Changes to an antibody Fv against a DUF6894 domain-containing protein

The target was a DUF6894 domain-containing protein from Alphaproteobacteria, possibly a single domain of it.

Target sequence: MPLFRFEVRTPTHVMLTHGMELADHTAARVEAAKRIGTLLHDHAGEVWLDQEWQMDVTNETGLLLYVIQVNTMKSAATQGS

Starting Fv, with the heavy chain (HC) and light chain (LC) each numbered sequentially: VH: EVQLVESGGGLVQPGGSLRLSCAASGFDVNYYRVHWVRQAPGKGLEWVGWILAALGSTDYADSVKGRFTISADTSKNTAYLQMNSLRAEDTAVYYCARLSARSAYWGQGTLVTVSS VL: DIQMTQSPSSLSASVGDRVTITCRASQDIEDDLAWYQQKPGKAPKLLIYSASTLESGVPSRFSGSGSGTDFTLTISSLQPEDFATYYCQQTATLLYTFGQGTKVEIK

Computed backbone of the complex, before any changes:
């Protein structure tokens, strides 16, 4: 089965890159989405401090396959709120 | 045939600047992390940083953060290490490499000597 | 950062000897450990990845073992071309940290 690695980079979290054998690329995309969902659930406040979280998904040779980005932005209207 | 070739090493005075190049072939630098690793004379390997050009992302060792900048020109399939405010302890052979958990491709290295 | 500590820093051995080098990680890295060989004036060469998997073309006298925090590289019968410096590297994070190296010299 193909190997996929999931790396999450944030100022406040370092997730260890663990290889995971999954049936196919669809399974890898689903796993990436589940991992981001868990981080959002567990660390919802931090995403507003960091303003950007990024997960990249690579194969066993390090080729970049997929990216999930989570971005947060306050509009100028919230200045001083 | 994955190959990486460093160039641009030489002698520079403390406080000076130098830019190293890493010309890659056999793969697209846009979609792989390219790492810089250095080795001071008679010493071990020290990770310097990486770039993932497709995402515009970099990371650096604390010892070089703020002084070194990694960039890439994907049209030339080349990564760069810009070194500023050089110190004697930056003297080393500098390697660029395509590294993963299961594979490694290294350049031949280029020597940077920081000396008055 | 994950610290990697190798032991010994150097050793002397004869052709035919069994050589053992150890590496300890400062935290659990599962099997995310690579071993490299480096000869003077050359770039490092990958020998073993995933703690125990030999890279293609590496002689079977090289073997790796361990998981978690304690890892071992073994050369079952040392050959003249094996006199070199050996490094472990953690690959659990992208801040690829290396052990300080073990120099294997002719006795």
């Amino acid at each position: 089965m193909p190997l996929f690695r999931f790396e999450v980079r944030t100022p406040t979290h370092v997730m260890l890159t663990h290889g995971m054998e999954l049936a196919d690329h669809t399974a890898a995309r689903v796993e990436a989405a589940k991992r981001i969902g868990t981080l959002l659930h567990d660390h919802a406040g931090e995403v507003w401090l960091d303003q950007e979280w990024q997960m990249d998904v690579t194969n066993e040779t390090g080729l970049l396959l997929y990216v999930i980005q989570v971005n947060t932005m306050k509009s100028a209207a919230t200045q001083g709120s | 045939e994955v190959q990486l070739v460093e160039s641009g090493g030489g002698l520079v005075q403390p406080g000076g600047s130098l830019r190293l190049s890493c010309a890659a072939s056999g793969f697209d630098v846009n979609y792989y992390r390219v790492h810089w690793v250095r080795q001071a004379p008679g010493k071990g390997l020290e990770w310097v940083g990486w770039i993932l050009a497709a995402l515009g992302s970099t990371d650096y060792a604390d010892s070089v953060k703020g002084r070194f900048t990694i960039s890439a020109d994907t049209s030339k399939n080349t990564a760069y290490l810009q070194m500023n405010s050089l110190r004697a302890e930056d003297t080393a052979v500098y390697y660029c490499a395509r590294l993963s958990a299961r594979s490694a491709y290294w350049g031949q290295g280029t020597l940077v000597t920081v000396s008055s | 950062d994950i610290q990697m500590t190798q032991s010994p820093s150097s050793l002397s051995a004869s052709v035919g000897d069994r050589v053992t080098i150890t590496c300890r990680a400062s935290q659990d890295i599962e099997d995310d450990l690579a071993w490299y060989q480096q000869k003077p004036g050359k770039a490092p060469k990958l020998l073993i990845y995933s703690a125990s998997t030999l890279e293609s073309g590496v002689p079977s006298r090289f073997s790796g073992s361990g998981s978690g925090t304690d890892f071992t590289l073994t050369i079952s019968s040392l050959q003249p071309e094996d006199f070199a410096t050996y490094y472990c590297q953690q690959t659990a994070t992208l801040l690829y940290t290396f052990g300080q190296g073990t120099k294997v010299e002719i006795k």

All structures and effects described here were computed, and none was measured by experiment.

1. After HC S57Q and HC R98E, predicted affinity stood far below that of the starting design, which remained the current lead. HC S57 had only grazed target R9 and Q54, and HC R98 had only grazed target T61. The mutant could not be placed on the target with confidence. Such faint contacts hardly explained the drop, and the longer side chain could not be judged separately from the charge reversal.

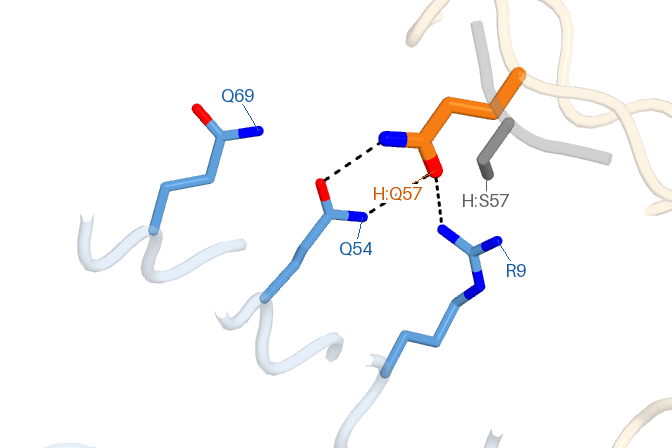
HC S57Q beside target R9, Q54 and Q69, with the old side chain gray, the new one orange and target residues blue, as in every close-up. Here and below, any dashes link polar atoms that lie close in one sampled model; the discussion ignores those that don't recur across predictions.

2. Modelling HC A54G with HC S100F suggested far poorer binding, and the pair was dropped. HC A54 had just brushed target L64, while HC S100 had hydrogen-bonded to the backbone of target E60. No reliable complex emerged. Phenylalanine has no hydroxyl for that bond and needs much more room, although the flexibility added by glycine may also have mattered.

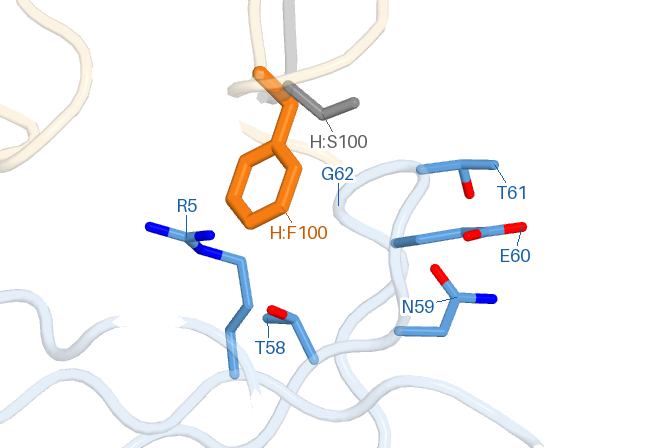
HC S100F with target R5, T58, N59, E60, T61 and G62.

3. Next came HC R33G. Predicted affinity worsened sharply, so the current lead stayed. HC R33 had formed a salt bridge with target D56, and with glycine in its place the binding mode became uncertain. Because this was a lone change, we could infer that the arginine mattered, probably by supplying positive charge to an acidic spot on a target strand.

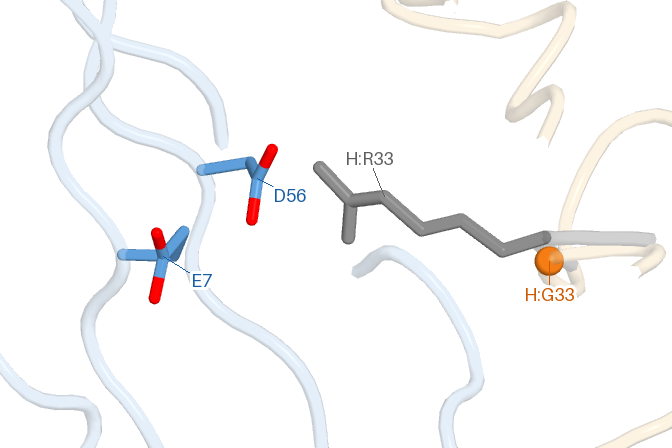
HC R33G, laid onto the earlier design's pose, with target E7 and D56.

4. What LC E30Y produced was tighter predicted binding, and this mutant became the current lead. LC E30 had both hydrogen-bonded to target H18 and rested against it. Tyrosine kept the packing and gave up the hydrogen bond. An aromatic ring can sit comfortably against histidine, but the contacts alone did not show why that trade should help.

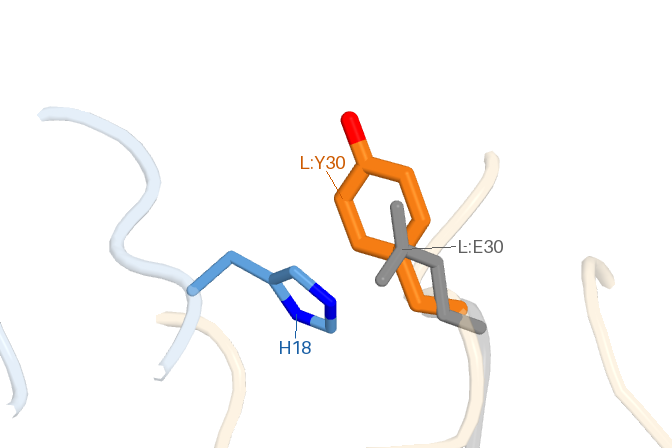
LC E30Y next to target H18.

5. The model said that HC Y31W with HC R33Y weakened the interface, and neither was kept. HC W31 preserved the backbone-to-backbone hydrogen bond with target L64 and added packing against target L63. In the current lead, HC R33 had paired with both target E7 and D56, whereas tyrosine only hydrogen-bonded to D56. Losing the charge seemed the likelier cause, in keeping with the glycine mutant, though the tryptophan was never tested alone.

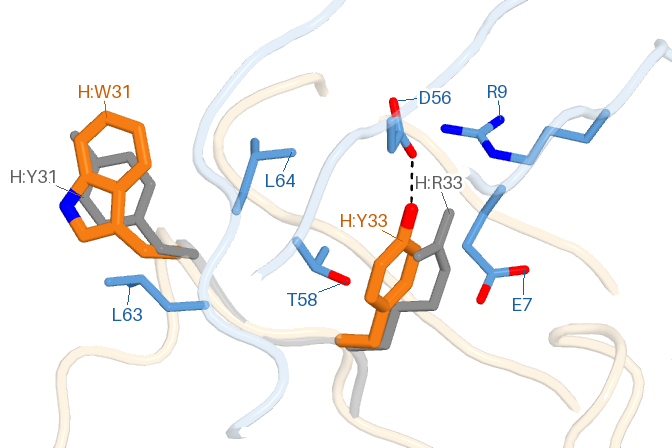
HC R33Y and HC Y31W with target E7, R9, D56, T58, L63 and L64.

6. With LC L95A, predicted affinity stood about level with that of the current lead, which was retained. The leucine had made only glancing contact with target V14, and alanine made no steady contact at all. Elsewhere, HC D59 gained packing and a salt bridge with target R9, and LC L94 settled against target T17. Either the leucine had contributed little, or these gains made up for it.

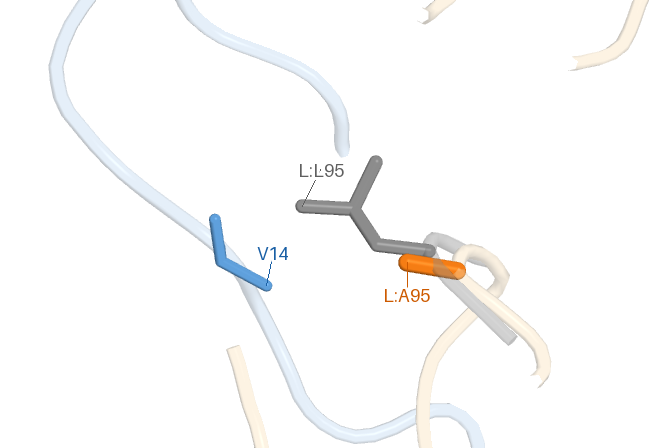
LC L95A near target V14.

7. Evaluating HC S100I with HC R102H suggested much poorer binding, so both were discarded. HC S100 had hydrogen-bonded to the backbone of target E60, while HC R102 had formed a salt bridge with E60 and lain against target L3. The mutant had no dependable placement. Isoleucine lacks the hydroxyl, and histidine is shorter than arginine and mostly neutral, so both holds on E60 may have gone together.

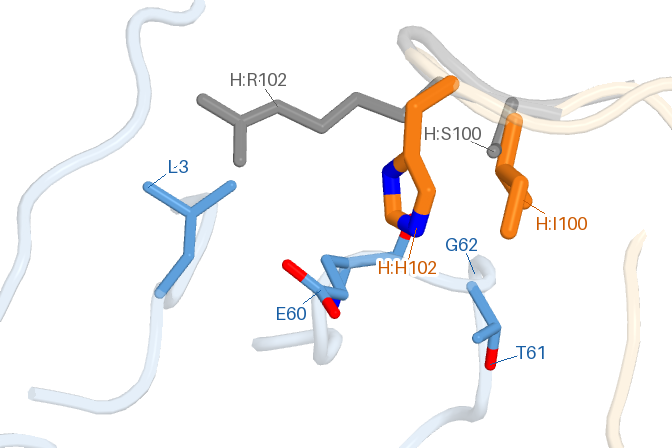
HC R102H and HC S100I, laid onto the earlier design's pose, with target L3, E60, T61 and G62.

8. Then came HC L52G. Predicted affinity fell steeply, and the current lead was unchanged. HC L52 had packed against target L64, one leucine against another, and without it the model found no convincing complex. Glycine removes that hydrophobic surface and could also loosen the second HC binding loop, so either effect might have been responsible.

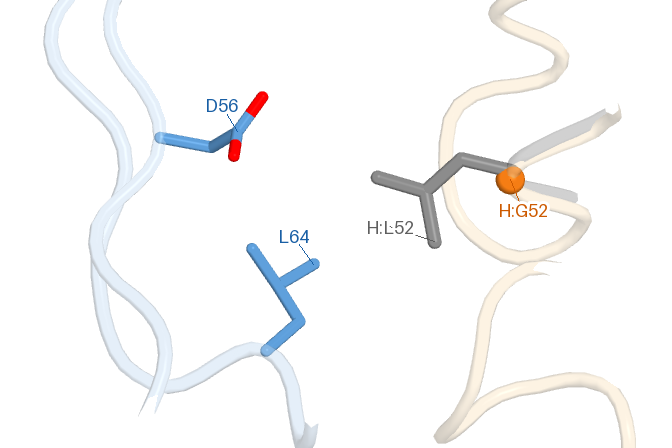
HC L52G, laid onto the earlier design's pose, with target D56 and L64.

9. What LC D32N gave was weaker predicted binding, and it was not adopted. The aspartate had made a salt bridge with target R5 and a hydrogen bond with target H18. Asparagine instead hydrogen-bonded to R5 and to the backbone of target T17, while LC Y30 lost its packing on H18. Since the two side chains are nearly the same size, the result pointed to the value of a negative charge opposite R5.

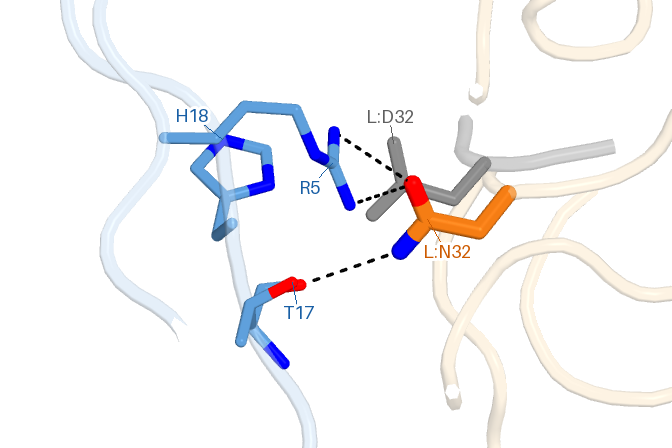
LC D32N with target R5, T17 and H18.

10. According to the model, HC R102Y with LC E55D strengthened the interface, and both were carried into the new current lead. Tyrosine surrendered the arginine's salt bridge with target E60, but packed against target L3, R5 and E60 and hydrogen-bonded to R5. A broad ring with a polar tip plausibly suited this mix of hydrophobic and charged side chains. LC position 55 had no steady target contact before or after, making the tyrosine the likelier contributor, though no mutant separated the two.

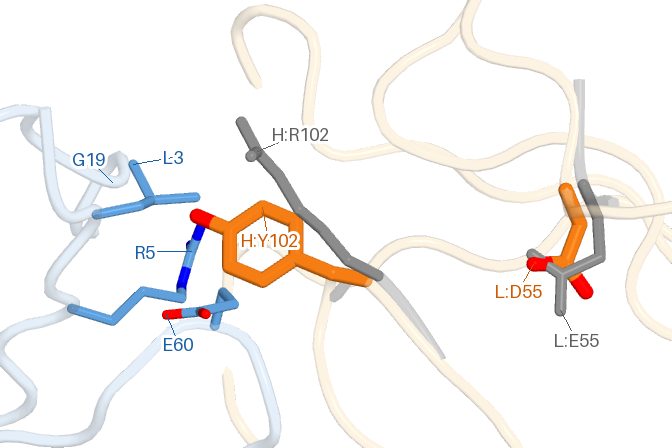
HC R102Y and LC E55D with target L3, R5, G19 and E60.

11. After HC A101I and LC D32G, predicted affinity stood far below that of the current lead, and the pair was set aside. Both original residues had engaged target R5, HC A101 by packing and LC D32 through its salt bridge. The mutant's position on the target was left unresolved. Added bulk on one side of R5 and lost charge on the other could each have done harm.

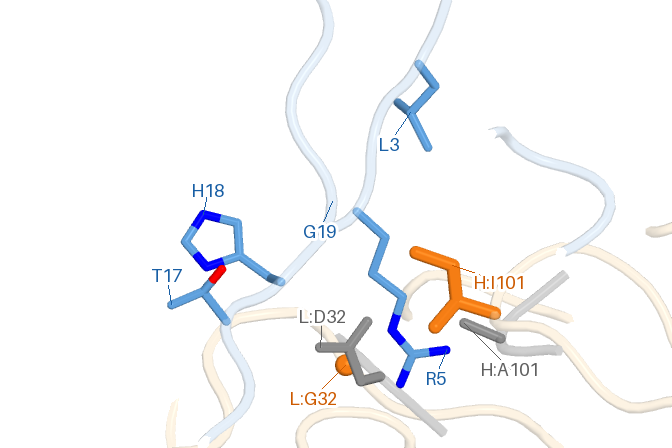
HC A101I and LC D32G with target L3, R5, T17, H18 and G19.

12. Modelling LC T93K suggested poorer binding, so the threonine stayed. It had packed against target V14 and L16, whereas lysine reached only L16. HC S57 also lost its packing against target R9. A compact, branched side chain apparently fitted this hydrophobic stretch of target loop better than a long, charged one.

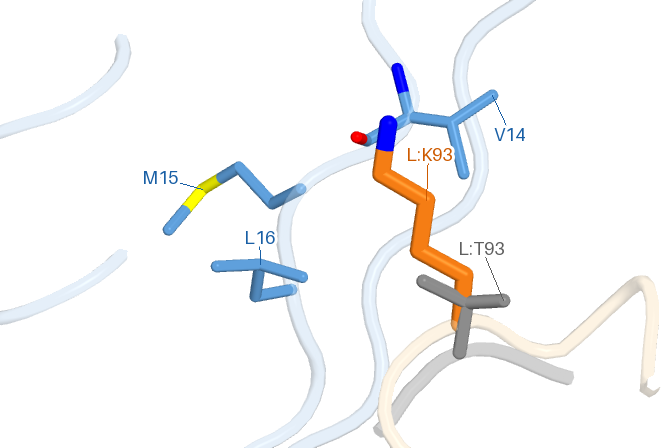
LC T93K with target V14, M15 and L16.

13. We then had HC A101W. Predicted affinity worsened greatly, and the change was rejected. Alanine had tucked against target R5, and with tryptophan there no trustworthy complex was found. This lone change suggested that the position had little room to spare, a reading that also fitted the earlier isoleucine mutant.

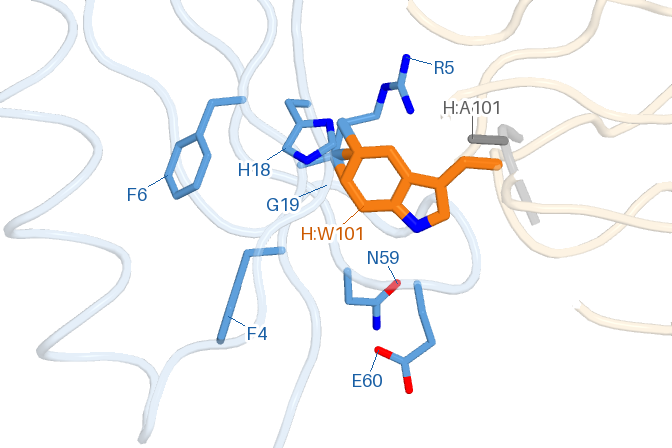
HC A101W with target F4, R5, F6, H18, G19, N59 and E60.

14. What HC L55I with LC A92I yielded was essentially unaltered predicted binding, and the current lead held. HC I55 kept the leucine's packing against target Q54 and V67 but lost target L64. LC A92 had only skimmed target R5, L16 and T17, whereas isoleucine packed against L16 and used its backbone to hydrogen-bond with T17. HC S57 lost its packing on target R9. Gains and losses may simply have cancelled.

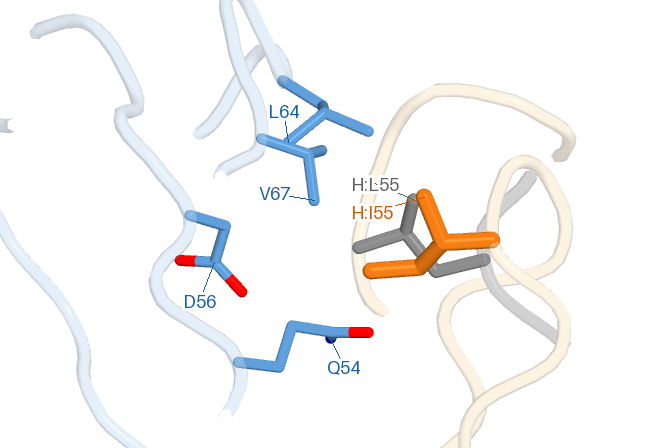
HC L55I with target Q54, D56, L64 and V67.

15. The model said that HC W50Q left the interface about as strong as before, and it was not carried forward. Tryptophan had packed against target R9, which glutamine scarcely reached. Meanwhile HC L55 gained packing on target D56, the HC T58 backbone hydrogen-bonded to R9, and LC L94 met target T17. The large ring thus seemed dispensable, perhaps because other contacts compensated.

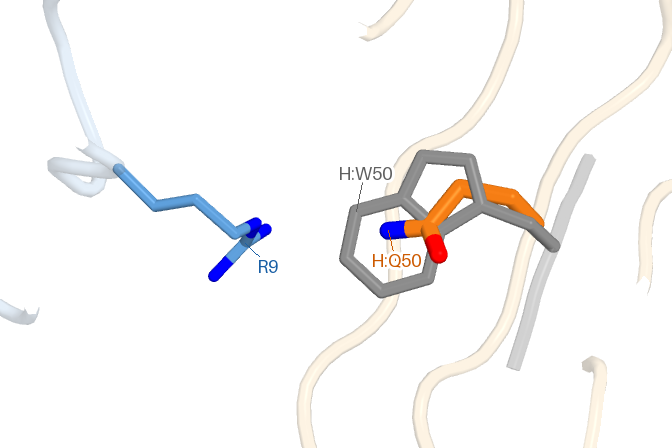
HC W50Q beside target R9.

16. With LC Y30E, predicted affinity stood above that of the current lead, and the restored glutamate was kept. By then the tyrosine was only brushing target H18, and glutamate did no more. The HC T58 backbone gained a hydrogen bond to target R9 and LC L94 packed against target T17, while HC S57 lost its packing on R9. Those gains had also appeared in the previous mutant without benefit, so the contacts did not explain the improvement.

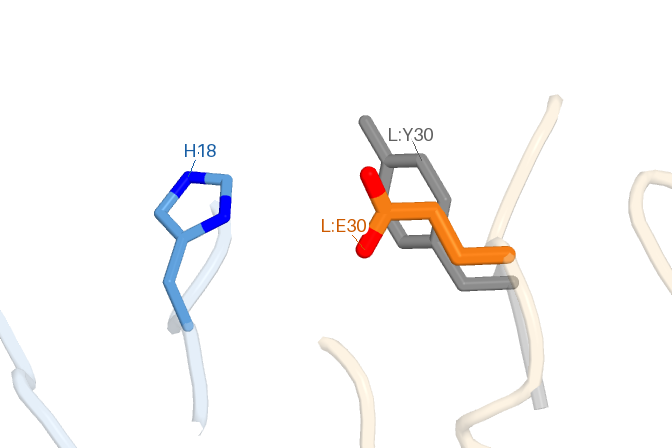
LC Y30E next to target H18.

That mutant was the best design overall, with a confidently modelled interface and far better predicted binding than the start. Since LC position 30 had returned to glutamate, it differed from the starting design only by HC R102Y and LC E55D.

Final design: VH: EVQLVESGGGLVQPGGSLRLSCAASGFDVNYYRVHWVRQAPGKGLEWVGWILAALGSTDYADSVKGRFTISADTSKNTAYLQMNSLRAEDTAVYYCARLSAYSAYWGQGTLVTVSS VL: DIQMTQSPSSLSASVGDRVTITCRASQDIEDDLAWYQQKPGKAPKLLIYSASTLDSGVPSRFSGSGSGTDFTLTISSLQPEDFATYYCQQTATLLYTFGQGTKVEIK

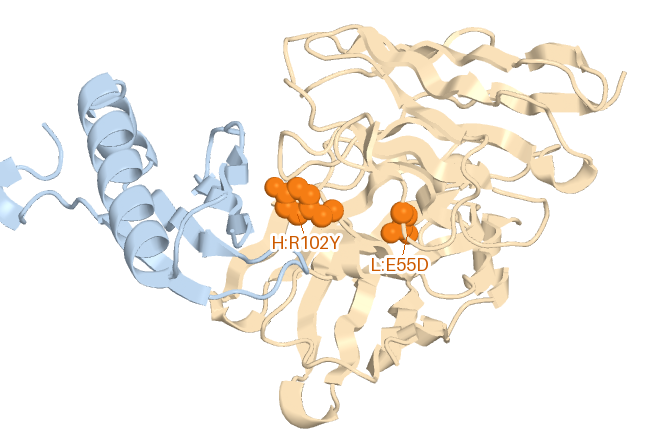
The whole final complex, with the target pale blue, the binder pale orange and the side chains that differ from the start as orange spheres.

Taken together, the predictions favored complementary charges on the target's strands: arginine at HC 33 facing target E7 and D56, and aspartate at LC 32 facing target R5. Around R5 they also favored a small alanine at HC 101 and a tyrosine at HC 102, which covered target L3 and E60 too, although that tyrosine arrived together with LC E55D.

Along the target loop from T61 to L64, the best design used packing by HC Y32 and a backbone hydrogen bond from HC Y31. The predictions favored keeping leucine at HC 52, with an aliphatic side chain at HC 55 toward target V67. Along the loop from target V14 to T17, they favored a compact threonine at LC 93, beside backbone hydrogen bonds from LC 92 and packing by LC L94. HC 50 and LC 95 tolerated smaller residues, and the preference at LC 30 appeared to depend on the rest of the design.

The predictions argued against removing the charge at HC 33 or LC 32, crowding HC 101, cutting HC 52 back to glycine, or putting lysine at LC 93. Bulky hydrophobic replacements for HC S100 also looked unfavorable, though they were only seen alongside other changes.